A nanobody against a fungal glyoxalase-family protein

The target is a glyoxalase/fosfomycin resistance/dioxygenase domain-containing protein from Tulasnella calospora MUT 4182.

Target sequence: MSSSSMVGLDHLGIEVPADSFDKVLKTYLTILGPLGVEERYRVANSDKRTVVGIGLATKPFLWLTESKADAVDPRPAHIAITADTRAQVDEFHKLAMEQGLKCNGTPGLREHYHPNYYGAFVIDQMGNNLEVVKHLPEEAA

Starting nanobody binder, numbered sequentially rather than by an antibody scheme: DVQLQESGGGLVQAGGSLRLSCAASGSVSNFFSMGWWRQAPGKEREFVARIYSGGLTSLADSVKGRFTISIDSAENTLALQMNRLKPEDTAVYYCFAKGFNDYWGQGTQVTVSS

Folding the sequences together gives this model.
Amino acid sequence: MSSSSMVGLDHLGIEVPADSFDKVLKTYLTILGPLGVEERYRVANSDKRTVVGIGLATKPFLWLTESKADAVDPRPAHIAITADTRAQVDEFHKLAMEQGLKCNGTPGLREHYHPNYYGAFVIDQMGNNLEVVKHLPEEAA
Amino acid sequence: DVQLQESGGGLVQAGGSLRLSCAASGSVSNFFSMGWWRQAPGKEREFVARIYSGGLTSLADSVKGRFTISIDSAENTLALQMNRLKPEDTAVYYCFAKGFNDYWGQGTQVTVSS
């Protein structure tokens, strides 16, 4: 009997103003770089609208799309990405502060969620609440 | 009850400058974005400039390099600095704030004479 399901979140898309697309993309790749996130796919539409998929080699799970300047703004999203280690959470936040992003939660435990919840939060240039979180306990020393 | 009130419009000669302001009855930090649209006679309302809550700004191609959008936290206002004005910039300028609801000001007239 198969125990695995193919159902799950496959990817998430966000829109980025065209005149700032390269700047925002560079910021995302920089601050998510400690997690191994890289540009994996790039498609250029006619009219020069770019779509870039970023993520791990096996899964480009976050997609940035150029938006038209007059497009209706979506609500800011809350996006959380799992980390393998607490050090990755720390480095994400450090790089985000160096990029000039607004802190929305310094790296640390949030025990009101659960005992080992270790996360950090930043606000990106468009107002999205980006989070990186480690759920499992740190490995025994 | 959120209200937006524009000011700073008027008549100016081509090449001149104007600074528009938009006062909000609530904190400007509570919106996802704020911006300016404009409507010239016989034309559709068009995007001019936007500032996101994260600080990113975006401007229409026709005004890049001439207009600057900013938030003055101390005055709790959105501003549009308009330099090197052209007759084509003549329009009613509307302040817009995007939150859980959308809010528009009543507009302020900008007229650029040649």

All structures and binding changes here come from a model's predictions, not from measurement.

The first candidate makes two swaps in the binder's CDR2, T57D and S58D. T57 grazes target D19 and S20, and S58 hydrogen-bonds to target D19. The prediction is a large regression from the running best, the starting design. No reliable binding pose emerges, perhaps because two new carboxylates crowd an acidic target residue.

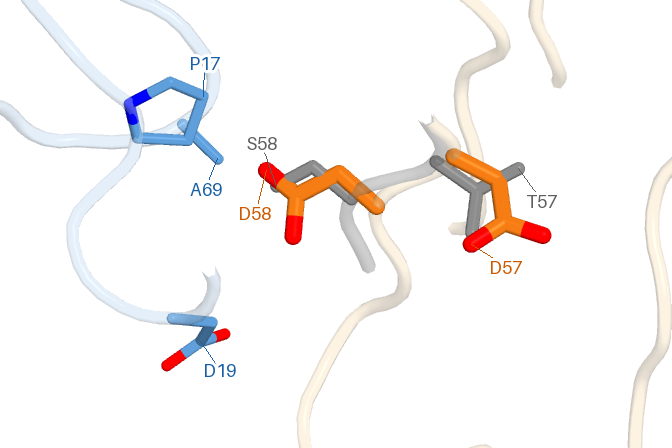
T57D and S58D near target P17, D19 and A69, with old side chains gray, new ones orange and target residues blue. Here and below, any dashes link polar atoms that lie close in one sampled model; only those that persist from model to model count as bonds in the text.

Next come Y52R and L56T, also in CDR2. Binder Y52 lies against target P17, D73 and M126, hydrogen-bonding to D73. Binder L56 touches target P17, S20 and Q125, with a backbone hydrogen bond to Q125. The pair leaves the predicted hold much looser, and the pose uncertain. Either swap could spoil the nonpolar contact around target P17.

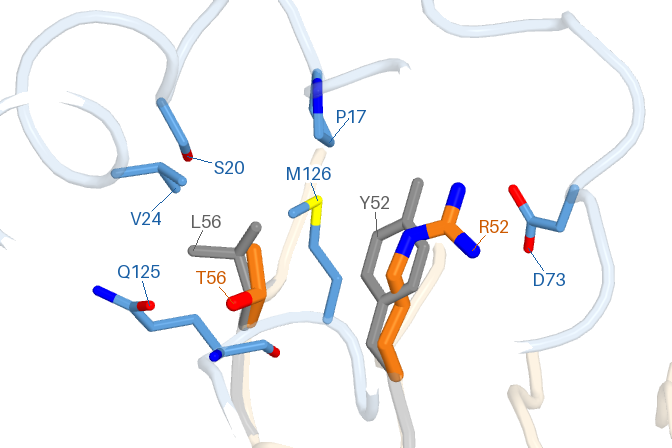
Y52R and L56T, overlaid on the earlier pose, near target P17, D73, Q125 and M126.

Another candidate combines S58Y with F100D in CDR3. The serine bonds to target D19, and the phenylalanine rests on target R75. Our model suggests that the pair hinders recognition, and it settles on no pose. Aspartate might seem a natural partner for arginine, but it gives up a flat ring, while tyrosine adds considerable bulk. Their effects cannot be separated.

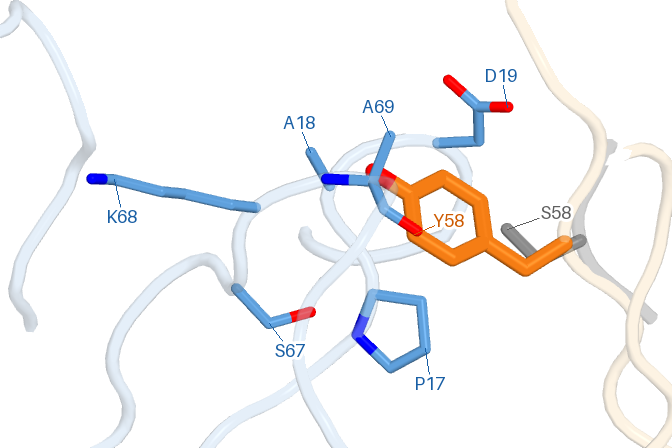
S58Y near target P17, D19 and A69.

S53G and L56T alter a binder serine that skims target M126 and G127, and the leucine spanning target P17, S20 and Q125. The computed result is a large step back, without a dependable pose. Shortening the leucine may cost nonpolar contact, though glycine could also loosen the loop.

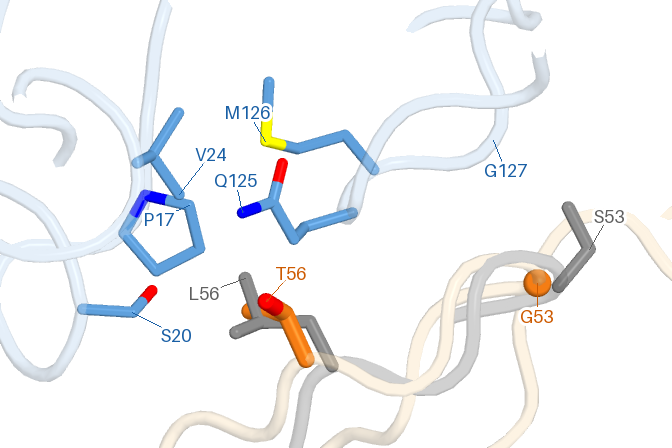
S53G and L56T near target P17, S20, Q125 and M126.

R50K is paired with S58Y, which replaces the serine bonded to target D19. Binder R50, in CDR2, forms a salt bridge with target D73 and hydrogen-bonds to the backbone of target A69 and A71. The predicted grip is far weaker, and the placement unresolved. Lysine keeps the charge but lacks arginine's spread of hydrogen-bond donors, although the tyrosine may share the blame.

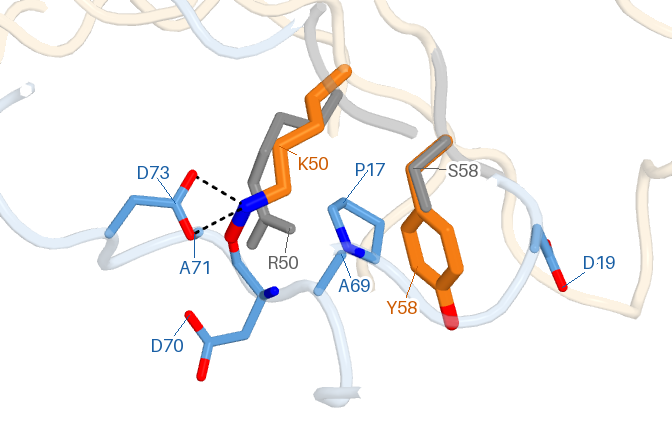
R50K and S58Y near target D19, A69, A71 and D73.

R50G alone removes the binder side chain that ties together target A69, A71 and D73. The model suggests greatly impaired recognition and offers no trustworthy pose. This isolates the arginine, whose grasp of the target loop appears to anchor the binder.

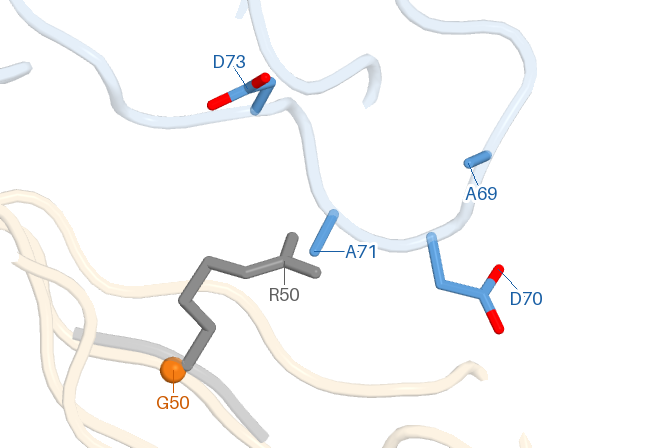
R50G near target A69, A71 and D73.

R50V and Y52P replace two binder residues that meet target D73, the tyrosine also covering target P17 and M126. The candidate is predicted to fall far below the running best, with no clear docking arrangement. Neither new side chain can hydrogen-bond, and proline may distort CDR2.

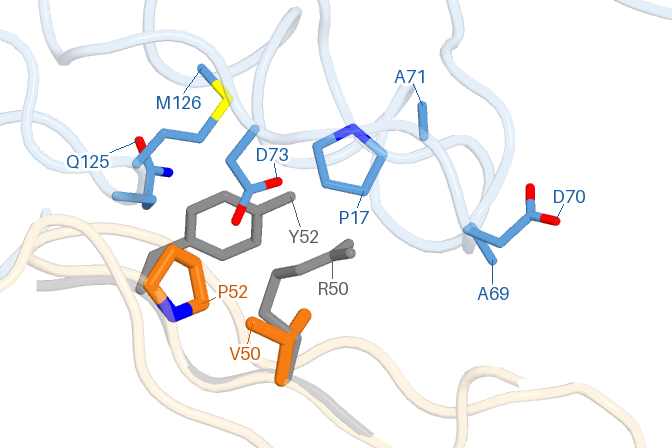
R50V and Y52P, overlaid on the earlier pose, near target P17, A71, D73 and M126.

Y52G by itself takes away the binder ring lying against target P17, D73 and M126. It leaves the modelled hold much looser and the pose in doubt. The ring probably fills space between these separate stretches of the target.

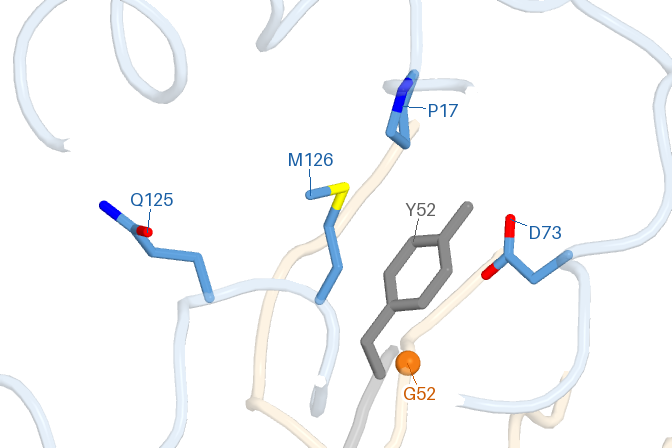
Y52G near target P17, D73 and M126.

S29D changes a binder CDR1 residue with no lasting target contact. Our model suggests that it enhances recognition, and it becomes the running best. The aspartate makes no lasting contact either, so the contacts do not explain the gain.

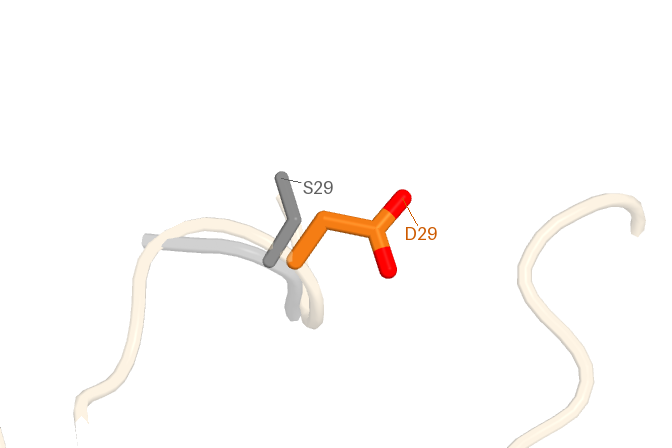
S29D, with no target residue close enough to draw.

On that background come F32W in CDR1 and L59Q in CDR2. Binder F32 rests against target R75 and P76, and the backbone of binder L59 hydrogen-bonds to target D19. The prediction is an improvement, and both swaps are carried forward. The new residues keep those contacts, while binder K64 loses its salt bridge to target D19. Tryptophan's broader ring may cover the arginine and proline better, but neither swap is tested alone.

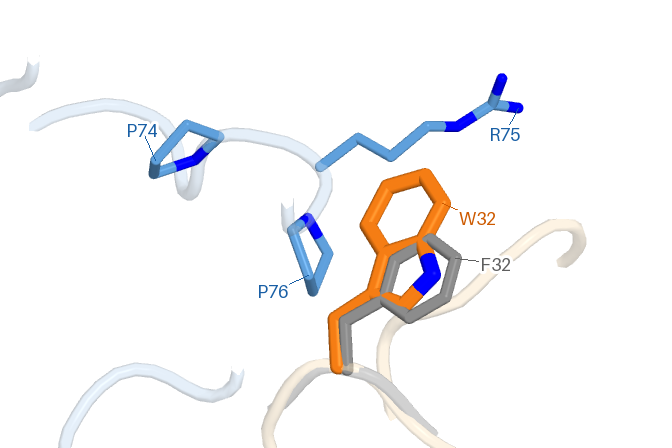
F32W near target P74, R75 and P76.

Y52I and S58N follow. Binder Y52 now lies against target P17 and M126, and binder S58 still bonds to target D19. The pair leaves the predicted hold far looser, with no convincing pose. Isoleucine may be a poor substitute for a flat ring, or asparagine may be too large for the serine's place.

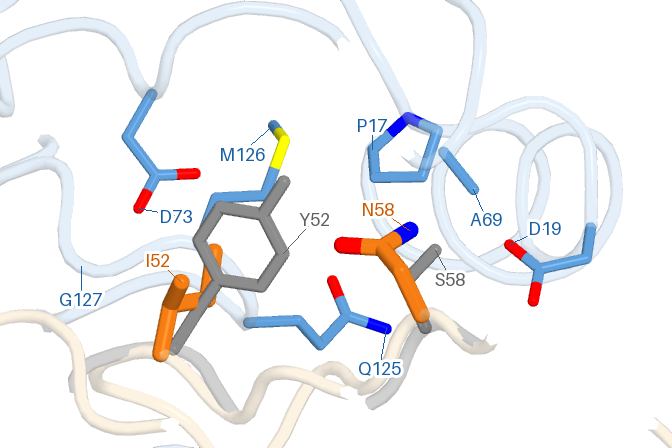
Y52I and S58N, overlaid on the earlier pose, near target P17, D19 and M126.

Y52F and F100W alter the binder ring against target P17 and M126 and the one against target R75. The model favors this candidate for recognition, and it becomes the running best. F52 keeps both partners and adds target V72 and P74, while W100 stays on target R75. Dropping the hydroxyl may suit the nonpolar surroundings, and tryptophan offers arginine a wider face, but the credit cannot be divided.

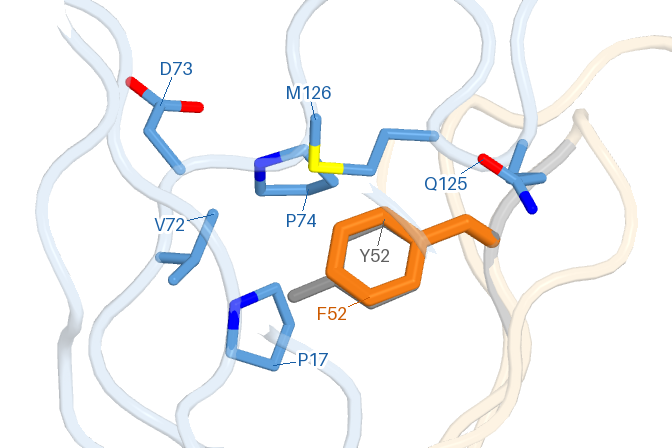
Y52F near target P17, V72, P74 and M126.

G54Y puts a ring on a binder CDR2 glycine that brushes target I123 through G127. The computed outcome is a large regression, and no pose is secure. This close approach probably leaves little room for a side chain, or the binder loop may need glycine's backbone freedom.

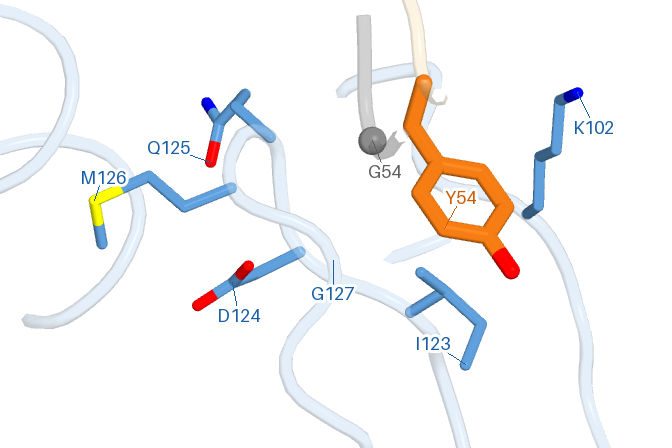
G54Y near target K102 and I123 through G127.

S58R replaces a binder serine that now sits against target A69. The expected hold is much looser. The arginine touches target P17 and forms a salt bridge with target D19, but binder framework residue F47 loses target A69 and D70, and binder S33 shifts from target P74 to D73. The long side chain seems to disturb the overall fit, at a cost the salt bridge does not repay.

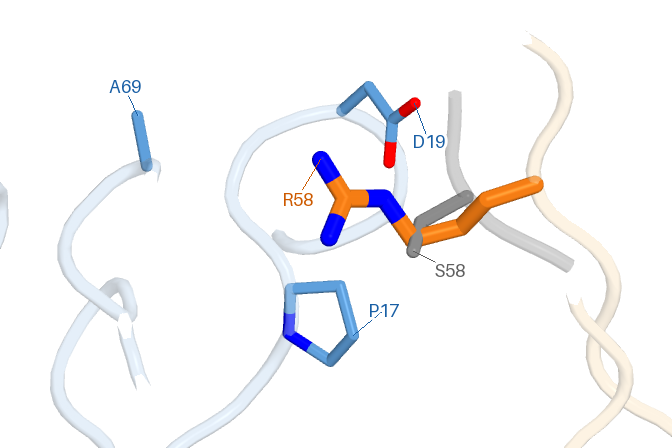
S58R near target P17, D19 and A69.

K98Q changes a binder CDR3 lysine lying against target P74. Our model suggests that it strongly hinders recognition. Glutamine hydrogen-bonds to the backbone of target D73 instead, and binder S33 and R50 also move toward D73. Binder S33 loses target P74, and binder R50 and F52 lose contacts with target V72. The fit around V72 and P74 appears to be worth more than the new polar bonds.

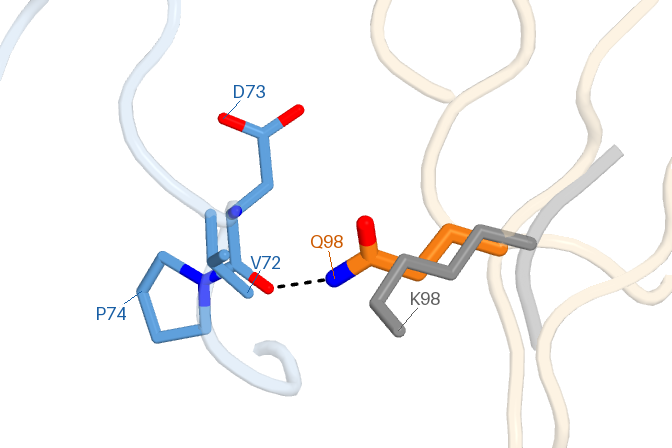
K98Q near target V72, D73 and P74.

S33D and G54N alter the binder's CDR1 serine against target P74 and its glycine beside target I123 through G127. The prediction is a steep decline from the running best, with the binder's placement undetermined. Aspartate may be repelled by nearby target D73, and asparagine, like tyrosine, may not fit the glycine's place.

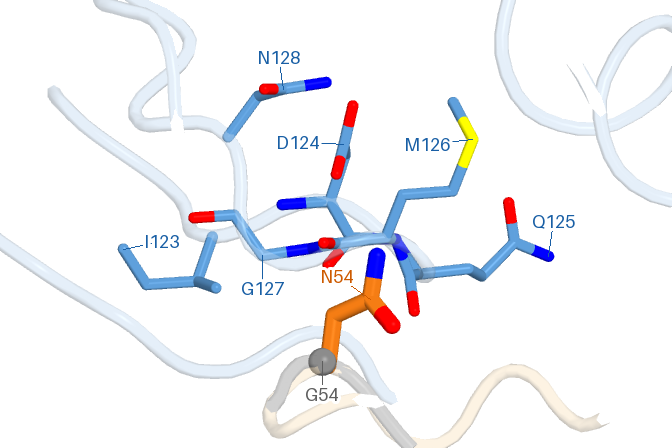
G54N, overlaid on the earlier pose, near target I123 through N128.

W32V shrinks the binder residue that now covers target P74, R75 and P76. It leaves the modelled hold far looser. Valine keeps target R75 and P76 but misses P74, and binder S33, R50 and F52 rearrange as they do with K98Q. The broad ring probably helps seat the binder along this target loop.

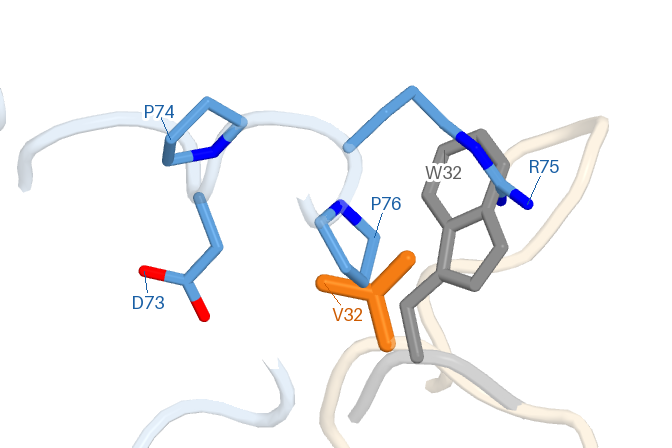
W32V near target D73, P74, R75 and P76.

The best design overall carries S29D, F32W, Y52F, L59Q and F100W. It has a confidently modelled interface and is predicted to bind far better than the start.

Final sequence: DVQLQESGGGLVQAGGSLRLSCAASGSVDNFWSMGWWRQAPGKEREFVARIFSGGLTSQADSVKGRFTISIDSAENTLALQMNRLKPEDTAVYYCFAKGWNDYWGQGTQVTVSS

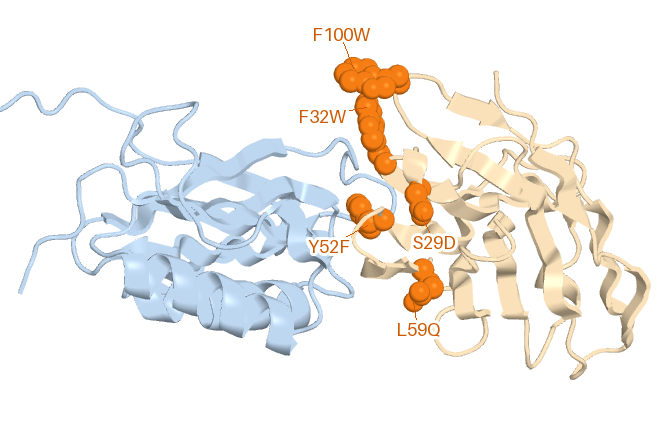
The whole final complex, with the target pale blue, the binder pale orange and side chains that differ from the start as orange spheres.

Against this target, the predictions favor aromatic rings laid over exposed loops. Binder W32 covers target P74 through P76, binder W100 meets target R75, and binder F52 spans target P17, V72, P74 and M126. Binder position 50 favors arginine, which bonds to the backbone of target A69 and V72. Binder S33 and K98 are best kept against target P74, with F47 against target A69 and D70. Leucine at binder position 56 reaches target P17, S20, V24 and Q125, though it is never changed alone. Around it, the backbone of binder G55, L56, T57 and Q59 hydrogen-bonds to target Q125, S20 and D19. Aspartate at binder position 29 is favored for no evident reason.

The predictions disfavor enlarging binder G54 or S58, giving up the ring at 32 or 52, and replacing R50. They also warn against adding a salt bridge or hydrogen bond at the expense of the close fit along the target loop from A69 to P76.